Interviewer: The target is a host attachment protein, with this sequence: MKNIGIWLDKDKALIFKLTDDMEVFETIISNIENFHIHGGSGTRFKGGPQDVIQDSKYLEREKHQFKAYFKEIALEIENADGILIFGPAEAKDKLKKELEDSYKDINAKVKAVQIADSMTDNQVKAWVRDFFKSN

The starting minibinder is: MLKVLEPYSEEQRRLITAAGNLLVKAQTQPLSDEAYNDARVTSRANYEAAGISEDEFIRVVAEALKERKARGGGFEFPQ

Predicted complex (target, then binder):
């Protein structure tokens, strides 16, 4: 029996594997760049084709970065019997959608997607242990 | 030689030991993001080259750690 919990946001995935033999904790660091709108000082009126082109290049790069991030996560969880996904923001929901679209065998093992604030490694481990203890 | 490694060939033992040391390094040492990721990926490459699954690898590492704890030793980190 191998049960895996994944806490993730845009920057990292904390993966805790509960196996019959030992617990394994892994971290996957994303390479997703943050798009920052420069505000406060020096703000300029935005508009026109160049802003659209810049936004489109950003969105396409971000999509590629998310796919790479989720592919690495999928590799680490592909043999799980049960999967918990949790996290504070939309990355958990994007991962679930990617699994539905591209990793159907893995998706069939997802037991829940839960909202959770940022937490320490030990808090993640406790959350995952408590979730699978109820099974 | 650890008892858990006896069923494996000499080449498998070398690869599994290297993979196990990298797993322990990744879980116990303060590593940069690059060094951590290198250790994690290289550990997987080694046990896959030994022809064993992750589940078998985790079982072997768990048994190796128990055996070394009983003897008062531990895994050696790779050079």
């Amino acid at each position: 029996m191998k049960n895996i919990g994944i806490w993730l946001d845009k920057d990292k995935a904390l993966i805790f594997k509960l196996t019959d033999d030992m617990e394994v904790f892994e971290t996957i660091i994303s390479n997703i760049e943050n798009f920052h709108i420069h505000g406060g000082s020096g703000t300029r009126f935005k508009g026109g084709p160049q802003d659209v082109i810049q936004d489109s290049k950003y969105l396409e790069r971000e999509k590629h970065q998310f796919k790479a991030y989720f592919k690495e996560i999928a590799l680490e969880i592909e043999n799980a019997d049960g999967i918990l996904i949790f996290g504070p923001a939309e990355a958990k929901d994007k991962l679930k959608k990617e699994l539905e679209d591209s990793y159907k065998d893995i998706n069939a093992k997802v037991k829940a997607v839960q909202i959770a604030d940022s937490m320490t490694d030990n808090q993640v481990k406790a959350w995952v242990r408590d979730f699978f203890k109820s099974n | 030689m650890l008892k858990v490694l006896e069923p494996y060939s000499e080449e498998q033992r070398r690869l599994i030991t290297a993979a196990g040391n990298l797993l322990v390094k990744a879980q116990t040492q303060p590593l940069s993001d690059e060094a951590y990721n290198d250790a994690r990926v290289t550990s997987r490459a080694n046990y896959e080259a030994a022809g064993i699954s992750e589940d078998e690898f985790i079982r072997v590492v768990a048994e190796a750690l128990k055996e070394r704890k009983a003897r008062g030793g531990g895994f050696e980190f790779p050079q």

Designer: All structures and changes in binding here come from a computational model's predictions, not from measurements.

Interviewer: What happens with the binder mutations Gln29 to Tyr, Tyr36 to Lys and Phe77 to Glu?

Designer: Only Tyr36 has a steady contact, lying against the target's Thr27 and hydrogen bonding to its backbone. The variant ranks far worse than the start, with no reliable placement on the target. Losing the ring may matter, though the mutations can't be separated.

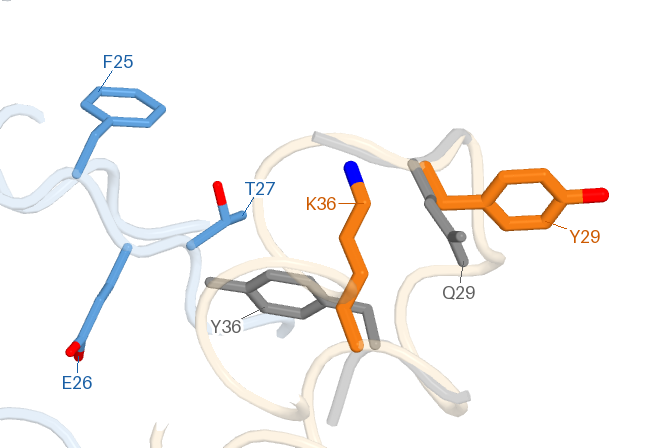
Tyr36 to Lys and Gln29 to Tyr near target Thr27, with old side chains gray, new ones orange and the target blue. These views use one predicted model apiece and draw its polar contacts as dashes; a bond that most other predictions lack is treated as absent in the text.

Interviewer: And Glu54 to Lys with Ile58 to Asp, in helix 3?

Designer: Glu54 forms salt bridges with target Lys2 and Lys17, while Ile58 rests on target Met22 and Val24. The predicted effect is strongly negative. Lys54 would probably repel those lysines, and Asp58 would put charge on a greasy patch.

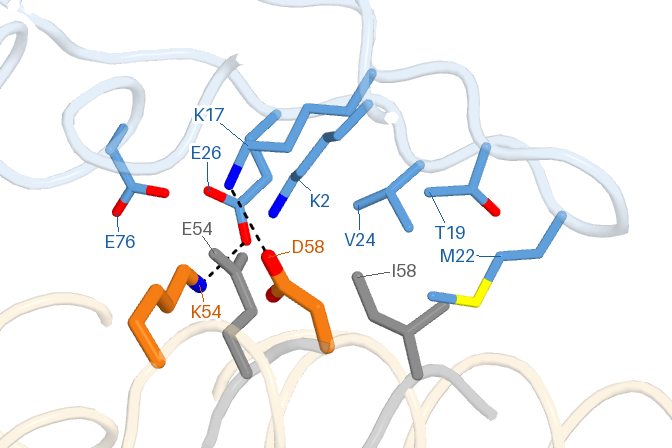
Glu54 to Lys and Ile58 to Asp near target Lys2, Lys17, Met22 and Val24.

Interviewer: What about Arg40 to His and Ala62 to Gly?

Designer: Arg40, in helix 2, pairs with the target's Glu72 and Glu76, and Ala62 touches its Asp21 and Met22. This is expected to be a much weaker binder. Histidine is short and mostly neutral, and glycine may loosen helix 3.

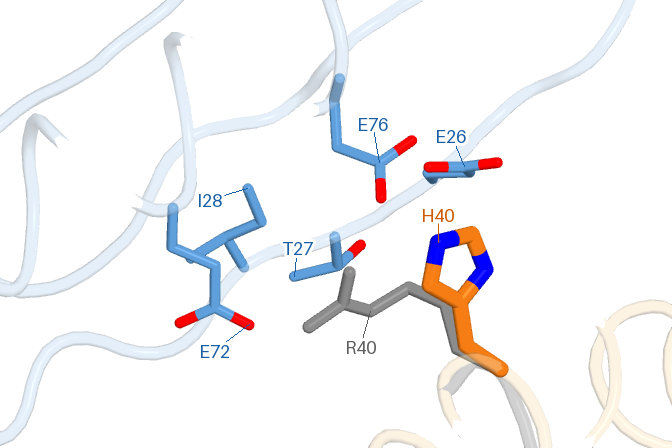
Arg40 to His near target Glu72 and Glu76.

Interviewer: Ile58 to Arg, together with Val61 to Ala?

Designer: Both contact target Met22, with Ile58 also reaching Val24. The pair ranks far lower. Arginine plausibly suits neither that nonpolar surface nor the target's nearby Lys17.

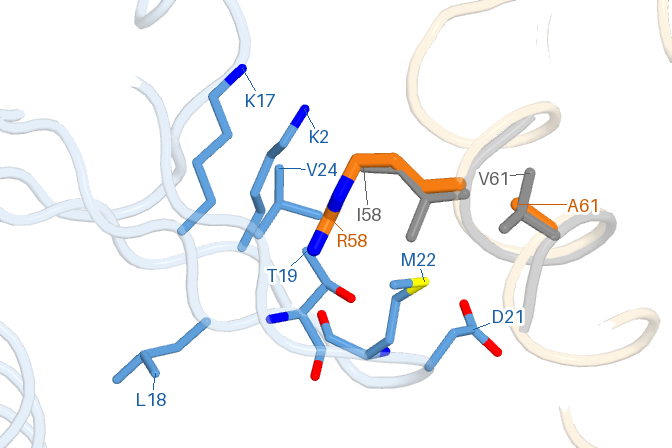
Ile58 to Arg and Val61 to Ala near target Lys17, Met22 and Val24.

Interviewer: How do Leu23 to Phe, Tyr36 to Glu and Asp55 to Asn fare?

Designer: On the target, Leu23 grazes Val24, Tyr36 covers Thr27, and Asp55 pairs with Lys2. By the model, binding is far less likely. Neutralizing Asp55 or putting charge at position 36 could each contribute.

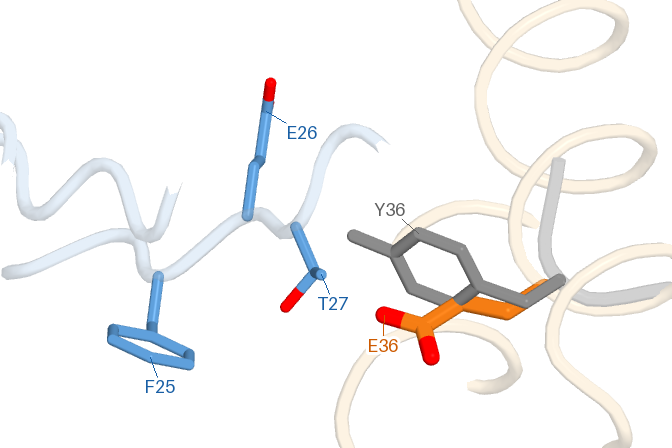
Tyr36 to Glu near target Thr27.

Interviewer: What of Lys25 to Leu, Val41 to Lys and Ile58 to Tyr?

Designer: Lys25 and Val41 have no steady partner, while Ile58 sits on target Met22 and Val24. This variant ranks far better and becomes the current lead.

Tyr58 keeps those contacts, extends over the target's Thr19 and Lys17, and hydrogen bonds to that lysine. Lys41 gains a salt bridge to target Glu72, and Leu25 makes no lasting contact. The binder's Leu23 now meets target Met22, which Ala62 leaves. Tyrosine seems suited to a nonpolar patch with a polar rim, but the gain belongs to the whole set.

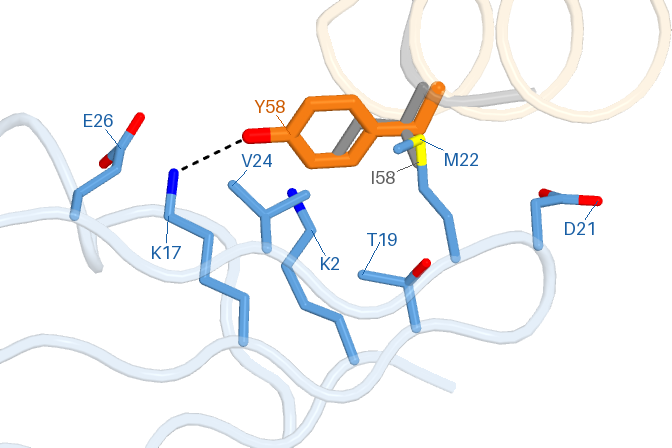
Ile58 to Tyr among target Lys17, Thr19, Met22 and Val24.

Interviewer: On that lead, what do Gln29 to Tyr, Tyr36 to Lys and Phe75 to Ala do?

Designer: Gln29 and Phe75 are loop residues without steady contacts, and Tyr36 still holds target Thr27. The result ranks much worse. It repeats two mutations from the first variant, and I suspect the charged Lys36, since that position is at the interface.

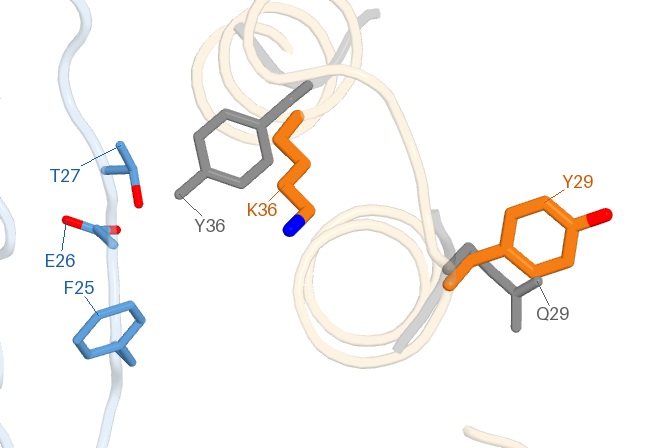
Gln29 to Tyr and Tyr36 to Lys near target Phe25 and Thr27.

Interviewer: Suppose we take Arg40 to Tyr, Lys41 to Phe and Glu54 to Asn?

Designer: All form salt bridges with the target: Arg40 with Glu72 and Glu76, Lys41 with Glu72, and Glu54 with Lys2 and Lys17. A far weaker binder is expected. The neutral replacements presumably erase the charge matching on both helices.

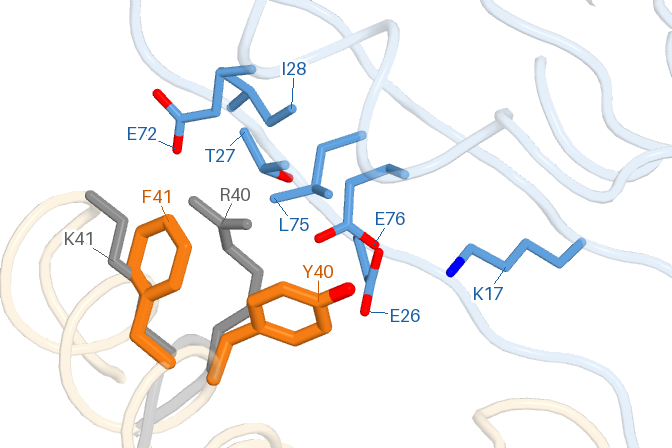
Arg40 to Tyr and Lys41 to Phe near target Glu72 and Glu76.

Interviewer: And Leu23 to Met, Tyr36 to Leu and Val61 to Ala?

Designer: Leu23 and Val61 touch target Met22, and Tyr36 has its packing and backbone hydrogen bond at target Thr27. The predicted effect is positive, so this becomes the current lead.

Met23 and Ala61 still reach Met22. Leu36 stays against Thr27 without the hydrogen bond, which suggests that nonpolar contact is enough there. The binder's Asp33 gains contact with Thr27 and a salt bridge to target Lys12, perhaps offsetting the bridges lost from Lys41 to target Glu72 and from Arg44 to target Glu78. Ala61's presence here also points to Arg58 as the earlier problem.

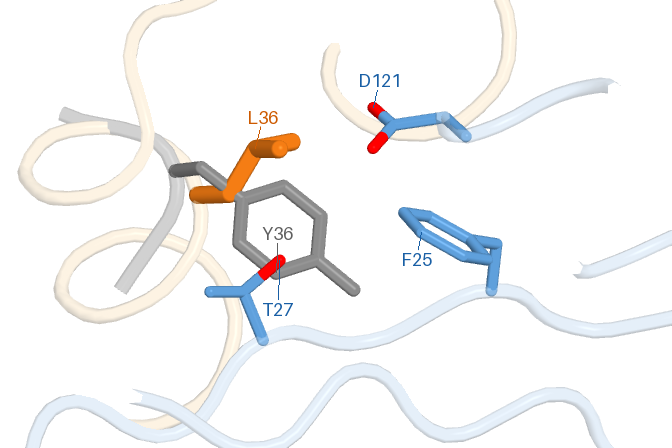
Tyr36 to Leu near target Phe25 and Thr27.

Interviewer: What comes of Gln27 to Val, Arg44 to Lys and Tyr58 to Glu?

Designer: Gln27, in helix 1, touches target Val24 and hydrogen bonds to the backbone of target Phe25. Arg44 meets the target's Leu75 and Glu76, and Tyr58 spans its patch around Met22. The variant ranks far below the current lead. Valine's side chain cannot hydrogen bond, and glutamate probably covers that patch poorly.

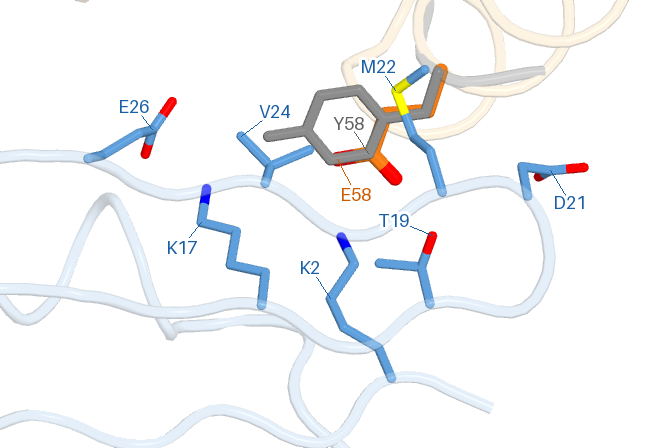
Tyr58 to Glu near target Lys17, Thr19, Met22 and Val24.

Interviewer: How about Gln27 to Glu with Ala61 to Ser?

Designer: Gln27 bonds to the target's Phe25 backbone, and Ala61 touches its Met22. The model makes this pair much less likely to bind. Glutamate lacks glutamine's hydrogen bond donor, and serine adds polarity beside a methionine, so either could be responsible.

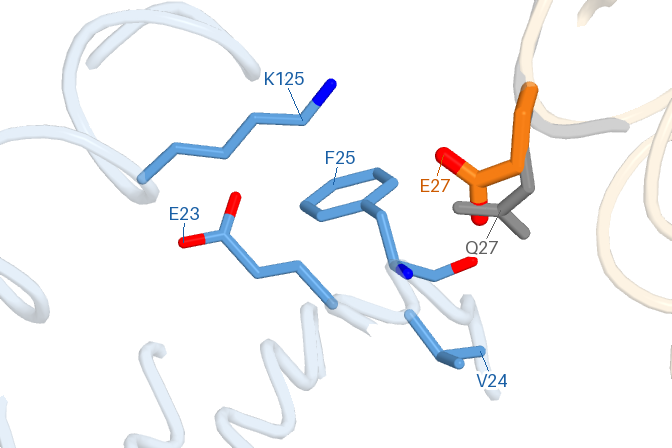
Gln27 to Glu near target Val24 and Phe25.

Interviewer: Leu36 to Ile, Lys41 to Arg and Ala62 to Leu?

Designer: On the target, Leu36 lies against Thr27, Lys41 only brushes Glu72, and Ala62 sits by Asp21. The predicted effect is sharply negative. Leu62 may crowd that loop, or isoleucine's branching may fit helix 2 poorly, but the contacts don't settle it.

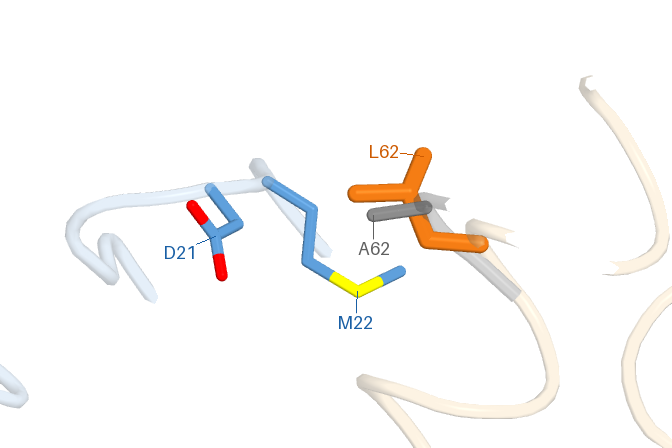
Ala62 to Leu beside target Asp21 and Met22.

Interviewer: What follows from Arg40 to Glu, Asp55 to Ser and Ala62 to Ser?

Designer: Besides its salt bridges, Arg40 lies along target Glu26 and Ile28 and bonds to the Thr27 backbone. Asp55 pairs with target Lys2, and Ala62 touches target Asp21. This ranks much lower. Glu40 would face an acidic cluster and probably be repelled, while Ser55 gives up another charge pair.

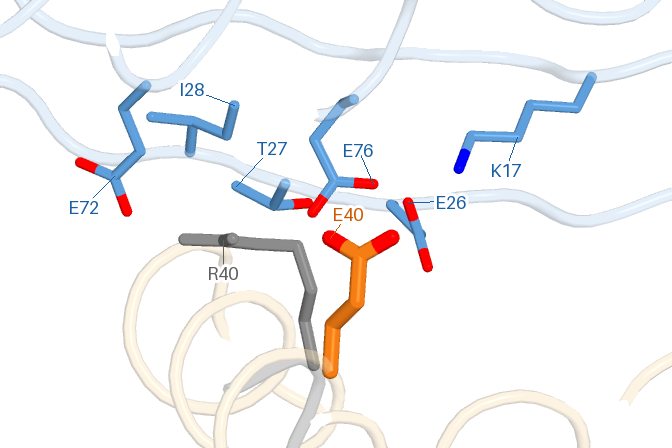
Arg40 to Glu near target Glu26, Glu72 and Glu76.

Interviewer: And Asp33 to Met, Glu34 to Trp and Asn37 to Ile, in helix 2?

Designer: All touch target Ile29, and Asp33 also pairs with target Lys12. The variant is expected to be a far weaker binder. Hydrophobic residues might seem apt beside an isoleucine, but they sacrifice the salt bridge, and tryptophan may be too bulky.

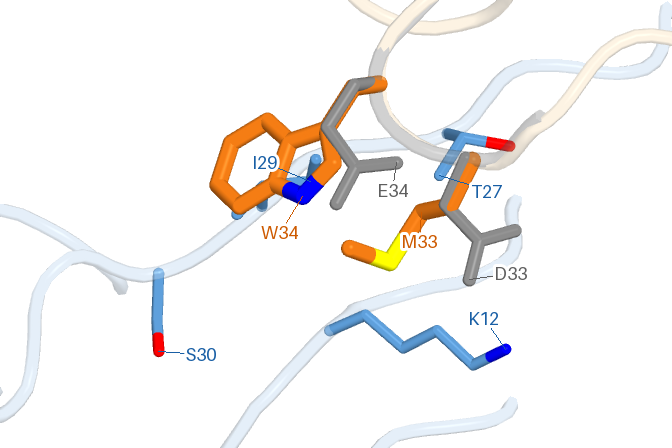
Asp33 to Met and Glu34 to Trp near target Lys12 and Ile29.

Interviewer: What about Arg44 to Lys with Leu65 to Ile?

Designer: Arg44 rests on target Leu75 and pairs with Glu76, close to the like-charged Lys17. Leu65 just skims target Met22. The pair ranks far worse despite its conservative chemistry. Arginine's reach and broad, flat tip may matter beyond charge, though Ile65 could share the blame.

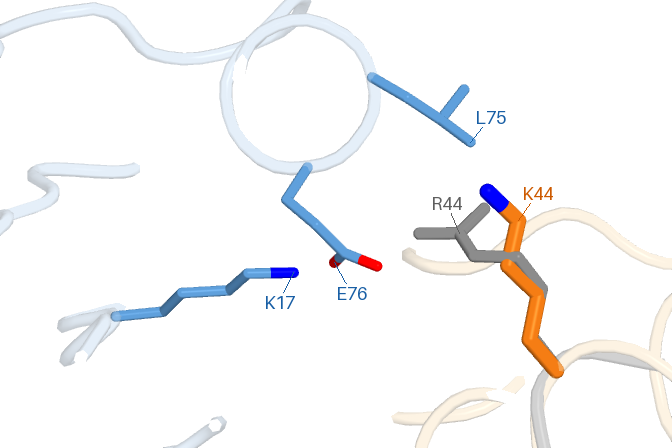
Arg44 to Lys near target Lys17, Leu75 and Glu76.

Interviewer: Leu36 to Gln, Asn37 to Ser and Arg40 to Ile?

Designer: Leu36 contacts the target's Thr27, Asn37 its Ile29, and Arg40 its glutamate cluster. Binding becomes much less likely, by the model. Isoleucine can supply neither Arg40's salt bridges nor its hydrogen bond, and Gln36 may be too polar.

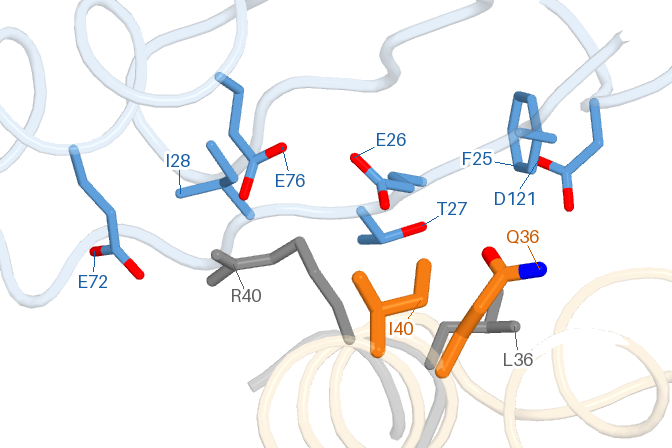
Arg40 to Ile and Leu36 to Gln near target Thr27, Glu72 and Glu76.

Interviewer: How do Gln27 to Trp, Asp33 to Glu and Asn37 to Leu compare?

Designer: On the target, Gln27 bonds to the Phe25 backbone, Asp33 pairs with Lys12, and Asn37 touches Ile29. The variant ranks far lower. Glu33 keeps its charge, so the trouble may be shape, particularly a large tryptophan against the target's strand.

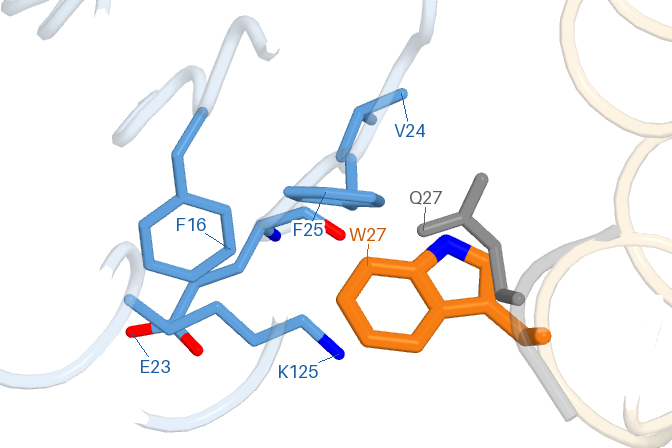
Gln27 to Trp near target Val24 and Phe25.

Interviewer: And Leu36 to Lys, Tyr58 to Leu and Phe75 to Ala?

Designer: Leu36 sits on target Thr27, Tyr58 stretches from target Lys17 to Val24, and the binder's Phe75 has no steady partner. The predicted effect is heavily negative. Lys36 again puts charge at a site that seems to prefer nonpolar contact, and Leu58 lacks tyrosine's reach and hydroxyl.

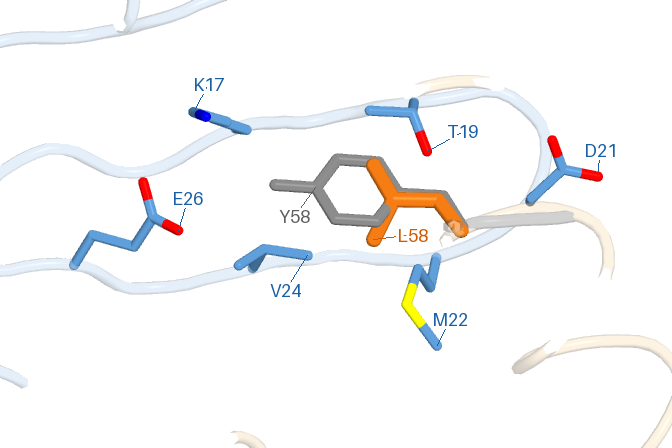
Tyr58 to Leu near target Lys17, Thr19, Met22 and Val24.

Interviewer: What happens with Met23 to Leu and Phe75 to Ala?

Designer: Met23 touches target Met22, while the binder's Phe75 makes no lasting contact. This variant ranks higher and becomes the current lead. The restored Leu23 keeps the Met22 contact, Ala61 loses its own, and Ala75 gains none. These contacts don't explain the improvement, but it suggests Ala75 was not the problem in earlier variants.

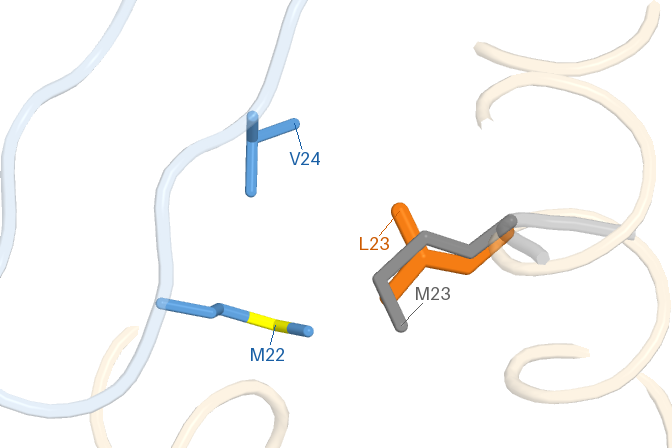
Met23 to Leu near target Met22 and Val24.

Interviewer: Which design is best overall?

Designer: That last one, with this sequence: MLKVLEPYSEEQRRLITAAGNLLVLAQTQPLSDEALNDARKTSRANYEAAGISEDEFYRVAAEALKERKARGGGAEFPQ

It carries Lys25 to Leu, Tyr36 to Leu, Val41 to Lys, Ile58 to Tyr, Val61 to Ala and Phe75 to Ala. It is expected to be a far stronger binder than the start, and its interface is confidently predicted.

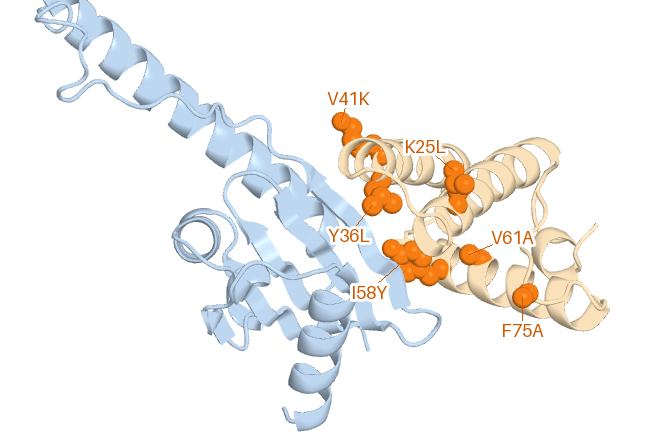
The final complex, with the target pale blue, the binder pale orange and side chains that differ from the start as orange spheres.

Interviewer: So what does this target want from a binder?

Designer: The predictions favor nonpolar cover on the target's strands, flanked by matched charges. Binder Tyr58 spans the target's Lys17, Thr19, Met22 and Val24, with Leu23 also on Met22. Binder Leu36 rests on target Thr27, and Gln27 offers a neutral hydrogen bond to the target's Phe25 backbone.

They also favor arginines at binder positions 40 and 44, facing the target's acidic Glu72 and Glu76 region, and acids at 33, 54 and 55, facing its Lys12, Lys17 and Lys2. A small alanine at 62 suits the loop at target Asp21.

They argue against charge at binder positions 36 or 58, removing or reversing those salt bridges, and added bulk at 27 or 62. Because mutations always come in groups here, each single-position preference remains an inference.